The target was a YqgF/RNase H-like domain-containing protein from Saganbacteria.

Target sequence: MNILAVDPGTEKCGLAVLSDALKVLDKKIVDPDVLTREIISFASRYAVSKIVIGEGTGSKFIKKELSLVELPVDVVFIPEAFSTLDARKRYYNDNPPKLFFRILPVSLLVPPCPIDDYAAVVLGERYLKFSD

Starting nanobody, numbered sequentially: QVQLVETGGGLVQAGGSLRLSCAASGNISSDSTMGWYRQAPGKQRELVAAISSEGTPSYADSVQGRFTISRDNAKNAVYLQMNSLTPEDTAVYFCNAWSLPDESGLLVETYWGQGTQVTVSS

Modelled complex:
Amino acid sequence: MNILAVDPGTEKCGLAVLSDALKVLDKKIVDPDVLTREIISFASRYAVSKIVIGEGTGSKFIKKELSLVELPVDVVFIPEAFSTLDARKRYYNDNPPKLFFRILPVSLLVPPCPIDDYAAVVLGERYLKFSD
Amino acid sequence: QVQLVETGGGLVQAGGSLRLSCAASGNISSDSTMGWYRQAPGKQRELVAAISSEGTPSYADSVQGRFTISRDNAKNAVYLQMNSLTPEDTAVYFCNAWSLPDESGLLVETYWGQGTQVTVSS
């Protein structure tokens, strides 16, 4: 089973495709104005069985747009019950800091780039972990 | 107009195998995703397996390791090999195809077959 996780933001949106083995197959940061098109494209490319969308201020527009599209793919909206720190921890798990900085707690580290795609990864991992 | 036609359904004993085939009559986008859904009596239709135009498969947990999806893009056909069948696999199986939107819009083209009955006796 492949899922697409979506973190809809007002400035940036995160996309992540995960397998049911918690392997991240792809991820991307996109602008909100192309989010629906990118969701549909990723869902097709990875033959996803479910689209999981974080429910928040950025999700109302995508809820309306997806209701007008006849996808044979289940769409679920779930609460975003994770912090910016959770996404940061996930980023640094894949992108370890330089050796000298590895002794610092993640709360003192600032990623050099946007991490909205990692927020989508966290959303998808939480969904898969708790849907068992 | 596109029609999806399923074949290969039938009655089989538990532990047996069936192979479902679905062919499109008409033009389907080369970028389409094809797949199989099933609906048991009194239940909602559920995904069984899907395969992207590039050959990436996805399977429901209940069929992982027992079912194999494949496709032949030249024939616009999709296949489902079903092994180790159990009575819980009894359902009407529907072929499906859907395509990406064009660059200018969000128009998804979605097609469904009429379904083929699969019955697994104990």

All structures and binding effects described here came from computation rather than experiment.

## Candidate 1

After T56I, the binder showed a predicted gain in affinity over the starting design. Both side chains at this CDR2 position packed against target Y46, but isoleucine probably suited the aromatic ring better because it is more hydrophobic. Although binder Y37 stopped packing on target P72, this candidate became the baseline.

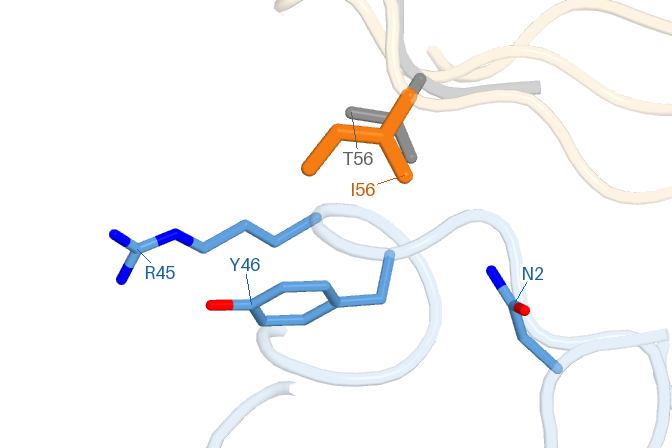
T56I near target R45 and Y46, with the old side chain gray, the new one orange and target residues blue. Each close-up shows one of several predicted models, with close polar atoms joined by dashes; a bond that most other predictions lack is treated as absent in the text.

## Candidate 2

With T33M/I56L/L106F in place, predicted binding fell sharply, and the model could not place the binder reliably. In CDR1, T33 had hydrogen-bonded to target S44 and packed against A47. Binder I56 had rested on target Y46, and L106 in CDR3 on target T36 and R37. Methionine lacks threonine's hydroxyl, a possible cause, but the three effects could not be separated.

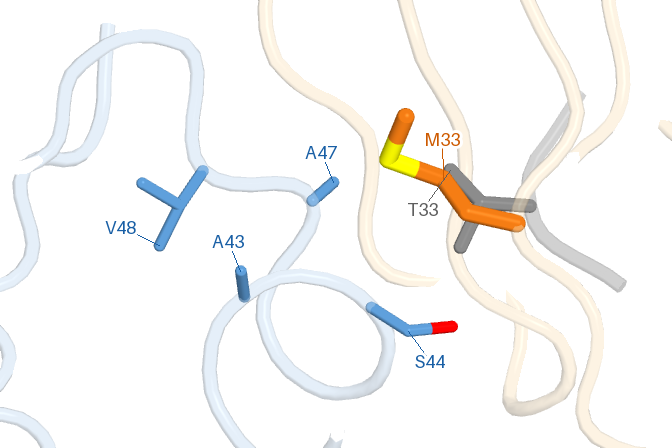
T33M near target S44 and A47.

## Candidate 3

Following T33P/S52M/E103Q, the modelled complex showed severely impaired binding, with no dependable pose. Proline removed the hydroxyl at position 33, and methionine replaced a small CDR2 serine that had hydrogen-bonded to the backbone of target R45. Either could have been costly, whereas binder E103 had only grazed target R37.

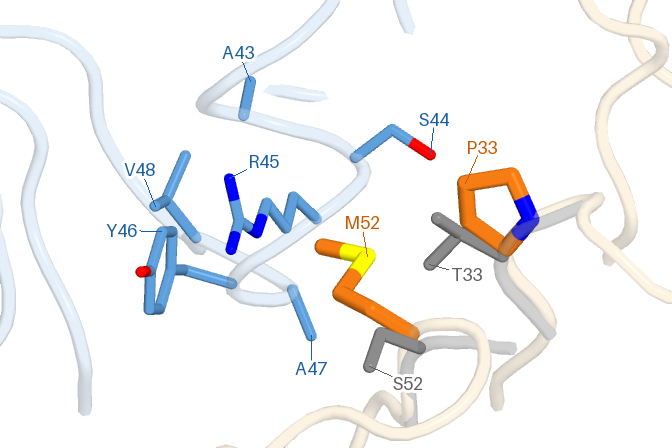
S52M and T33P, overlaid on the baseline's pose near target S44, R45 and A47.

## Candidate 4

P101R/V108T/T110N, all in CDR3, was expected to make binding neither appreciably stronger nor weaker, and was not kept. Position 101 made no lasting contact before or after. V108 had packed against target I40, V69 and L71, whereas the more polar threonine kept only V69 and hydrogen-bonded to the target's E70 backbone. Position 110 lost its own bond to that backbone.

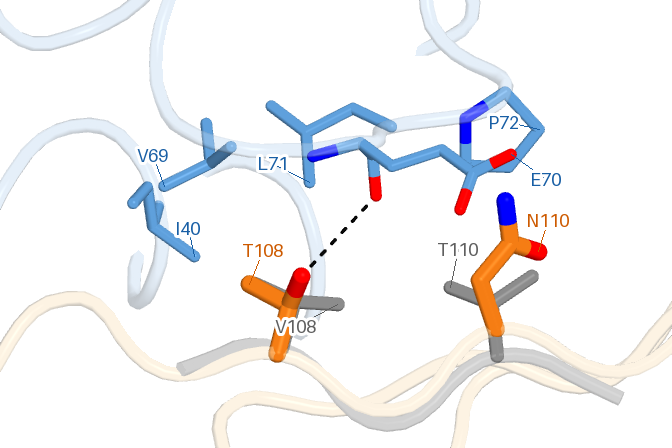
V108T and T110N near target I40, V69, E70 and L71.

## Candidate 5

For T110N alone, computed affinity went up. Like threonine, asparagine hydrogen-bonded to the backbone of target E70, and binder Y37 regained its packing on target P72. The amide may have reached the backbone more comfortably, provided the accompanying mutations of candidate 4 were absent. The baseline became T56I/T110N.

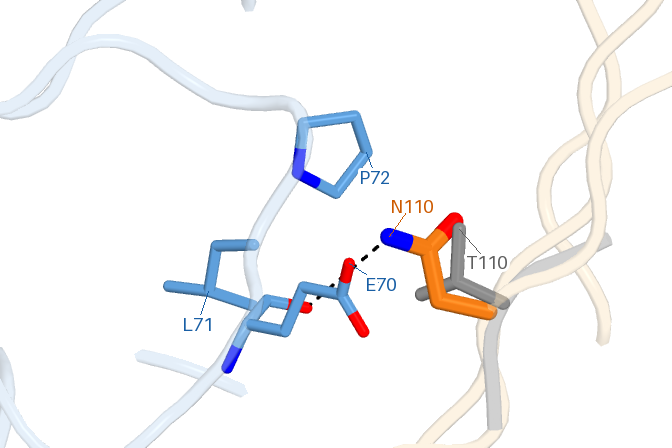
T110N near target E70, L71 and P72.

## Candidate 6

After T33G, the binder showed a large predicted loss in affinity and could not be positioned with confidence. Glycine removed the side chain that had hydrogen-bonded to target S44 and packed against A47, and may also have loosened CDR1. This single mutation showed that changing T33 could be enough to disrupt the model.

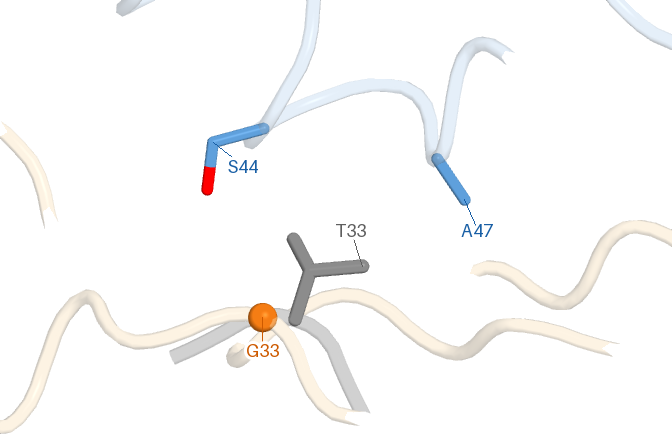
T33G near target S44 and A47.

## Candidate 7

With Y59H/N96K/E103Y in place, predicted binding fell. H59 retained the main-chain hydrogen bond to target M1. K96 bonded to the backbone of target P72 instead of packing on it, and Y103 traded a backbone bond to target R37 for packing. The binder shifted, gaining some contacts but breaking the bonds from T33 to target S44 and from Y37 to target P72. These losses probably outweighed the gains.

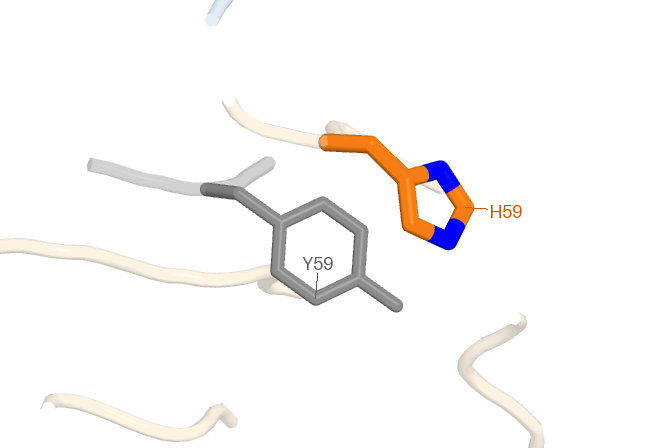
Y59H on the binder.

## Candidate 8

Following E103P, the modelled complex showed essentially unchanged binding, and the baseline stood. Proline kept the backbone hydrogen bond to target R37, although binder L100 and G105 lost contact with that arginine. The glutamate's charge therefore seemed dispensable.

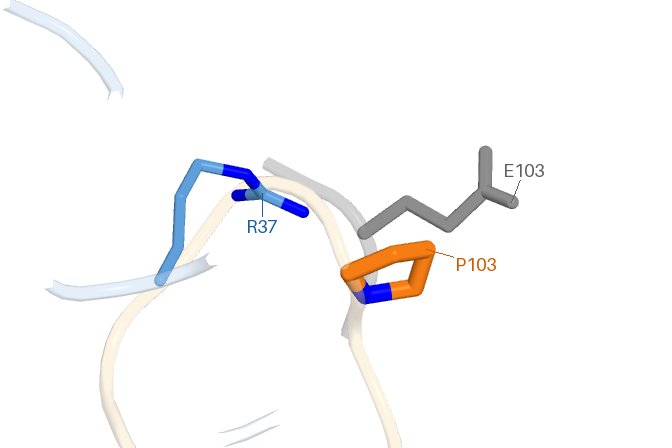
E103P near target R37.

## Candidate 9

W98I was expected to make binding far weaker, and it left the pose uncertain. This CDR3 tryptophan had covered a largely hydrophobic target patch formed by I40, A43, S44, L71, P72 and V73. Isoleucine is also hydrophobic, but was probably too small to span it.

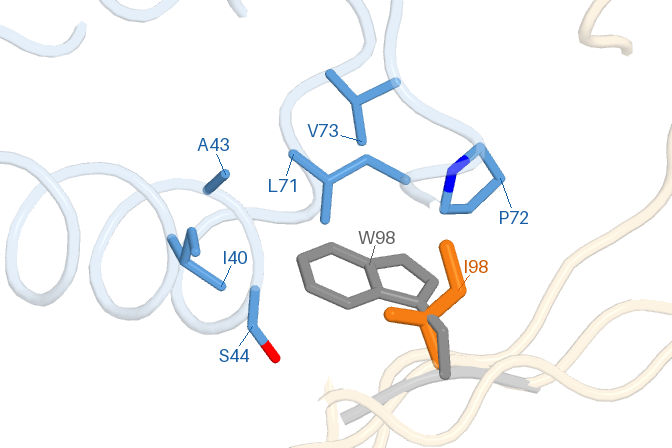
W98I, overlaid on the baseline's pose near target I40, A43, S44, L71, P72 and V73.

## Candidate 10

For W98Y, computed affinity was about flat, so tryptophan was retained. Tyrosine gave up target I40 and A43 but still packed against S44, L71, P72 and V73, and added a hydrogen bond to the S44 backbone. Together with W98I, this suggested that the patch needed a broad aromatic ring.

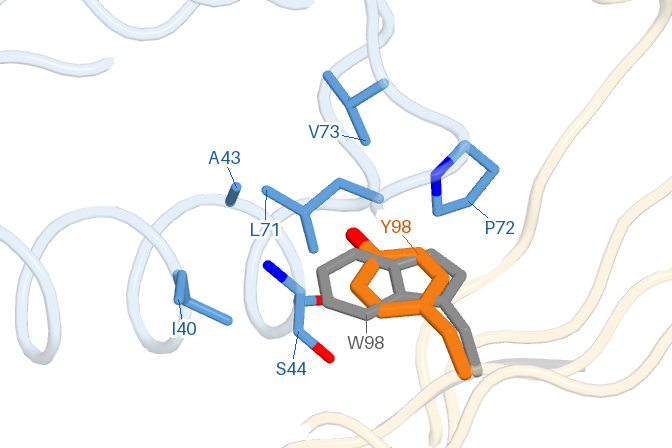
W98Y near target I40, A43, S44, L71, P72 and V73.

## Candidate 11

After I56L/S58G/N96Y, the binder showed a steep predicted loss in affinity, without a trustworthy pose. S58 in CDR2 had hydrogen-bonded to the backbone of target N2 and A47, which glycine has no side chain to do. Tyrosine added bulk where N96 had met target P72, and leucine reshaped the side chain facing target Y46. No mutation could be singled out.

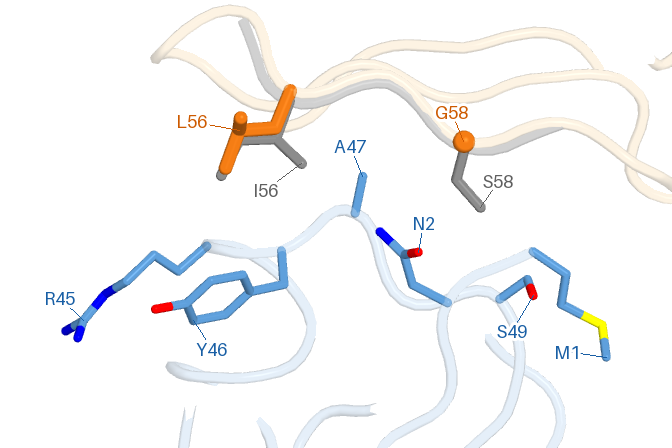
I56L and S58G, overlaid on the baseline's pose near target N2, Y46 and A47.

## Candidate 12

With P57T/P101V/S104R in place, predicted binding rose, and all three joined the baseline. P57 in CDR2 had only brushed target N2, whereas T57 hydrogen-bonded to it through the main chain. Replacing proline frees a backbone NH and relaxes the chain, which may have helped, although the mutation was not tested alone. Neither V101 nor R104 touched the target steadily. Binder L106 gained packing on target E65, while binder S58 and E103 lost their bonds to target A47 and R37, respectively.

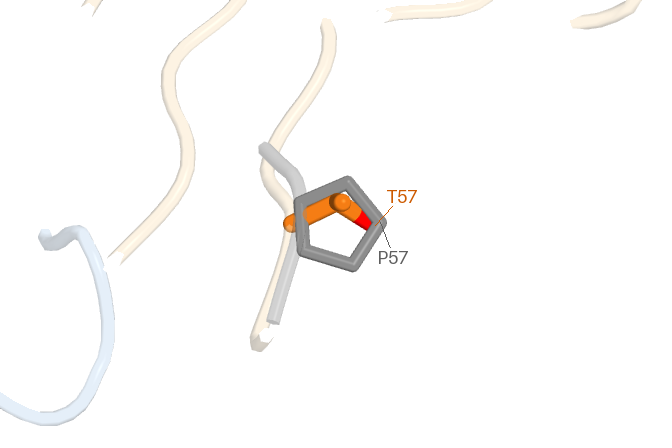
P57T on the binder.

## Candidate 13

Following S58L, the modelled complex showed greatly impaired binding and no settled arrangement. Serine had hydrogen-bonded to the backbone of target N2 while packing against N2 and A47. Leucine offered no side-chain hydrogen bond and probably crowded the site.

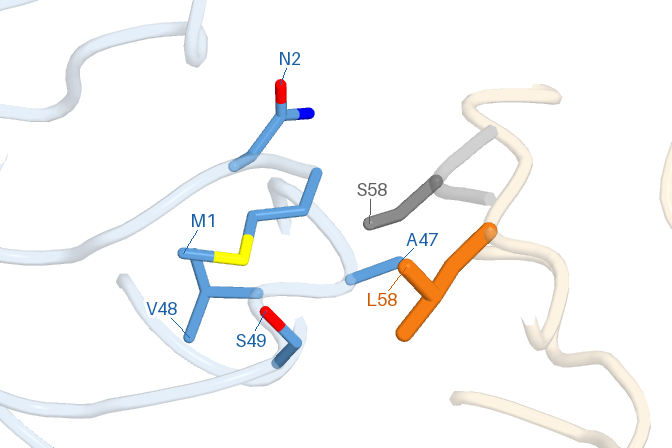
S58L near target N2, A47 and S49.

## Candidate 14

S58Q was expected to make binding weaker. Glutamine preserved the bond to the target's N2 backbone and the packing on A47. However, binder T57 and Y59 lost their main-chain bonds to target N2 and M1, and binder S52 stopped packing on target R45. The longer side chain may have held CDR2 away from the surface.

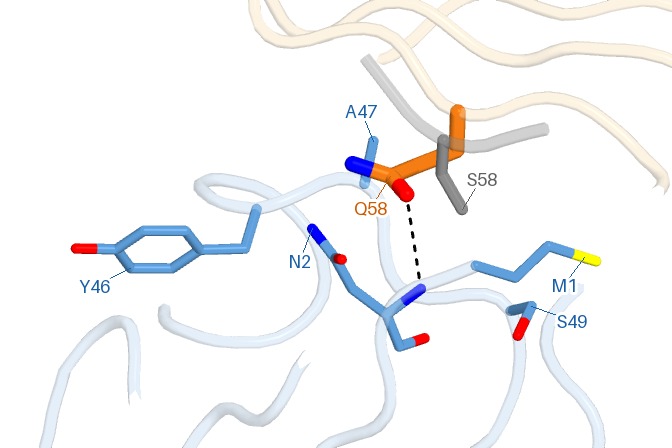
S58Q near target M1, N2 and A47.

## Candidate 15

For S58I, computed affinity went far down. Isoleucine packed against target N2, A47 and S49, but the serine's hydrogen bond disappeared, as did the bond from binder T57 to target N2. Framework residues Y37 and L47 also lost packing. The three substitutions together suggested that both small size and hydrogen bonding mattered at position 58.

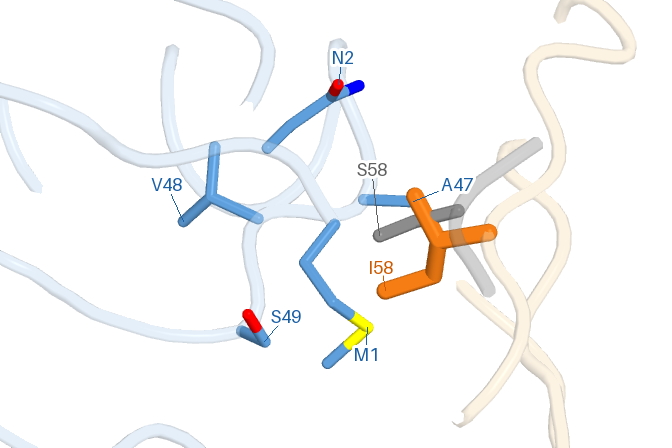
S58I near target N2, A47 and S49.

## Candidate 16

After S53D, the binder showed predicted affinity on a par with the baseline, which was retained. Neither residue at this CDR2 position contacted the target consistently. Binder E54 lost its salt bridge to target R45 while binder S58 regained its bond to the target's A47 backbone, and these changes may have cancelled out.

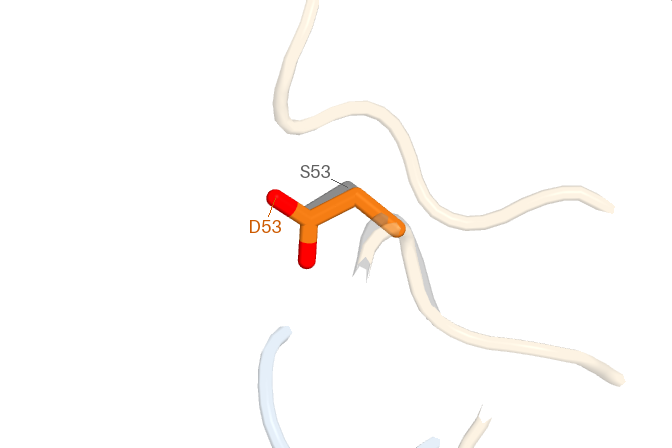
S53D on the binder.

## Candidate 17

With I56D/Y59F/N96W in place, predicted binding fell drastically, and no credible pose emerged. Aspartate put a charge where isoleucine had packed on target Y46, and tryptophan added bulk beside target P72. Either seemed a likelier cause than Y59F, since Y59 had bonded to target M1 through its main chain, but none was tested alone.

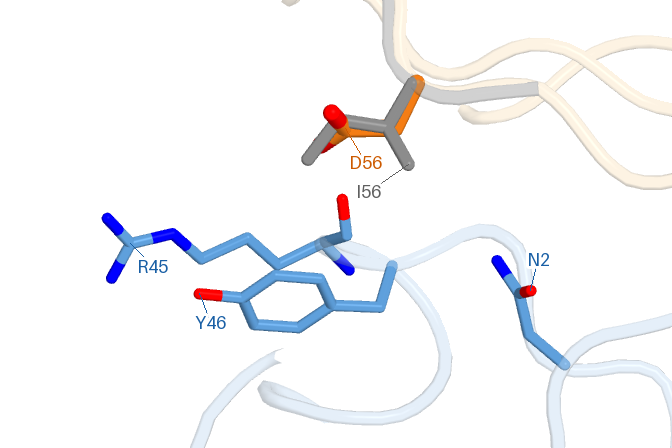
I56D, overlaid on the baseline's pose near target R45 and Y46.

## The final design

The best design was candidate 12, carrying T56I/P57T/P101V/S104R/T110N. It had a confidently modelled interface and far better predicted binding than the starting nanobody.

Final sequence: QVQLVETGGGLVQAGGSLRLSCAASGNISSDSTMGWYRQAPGKQRELVAAISSEGITSYADSVQGRFTISRDNAKNAVYLQMNSLTPEDTAVYFCNAWSLVDERGLLVENYWGQGTQVTVSS

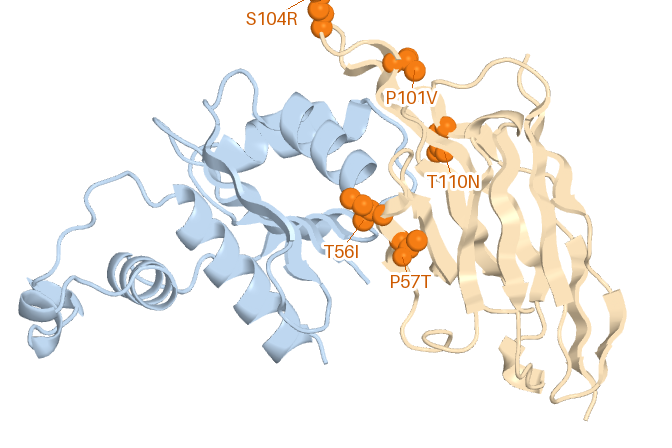
The final complex, with the target pale blue, the binder pale orange and the mutated side chains as orange spheres.

The predictions favored a broad aromatic residue, tryptophan or tyrosine, at binder position 98 over the target patch around L71, P72 and V73. They also favored small hydroxyl-bearing side chains, with T33 against target S44 and S58 against target N2. Hydrophobic isoleucine at 56 suited target Y46, and asparagine at 110 suited the target's E70 backbone. Threonine at 57, introduced with V101 and R104, added a main-chain bond to target N2, while positions 53, 101 and 103 appeared tolerant.

The predictions argued against removing the T33 side chain, replacing W98 with a smaller aliphatic residue, or enlarging S58, especially with a hydrophobic group. Bulky residues at 96 also appeared unfavorable, although they were tested only alongside other mutations.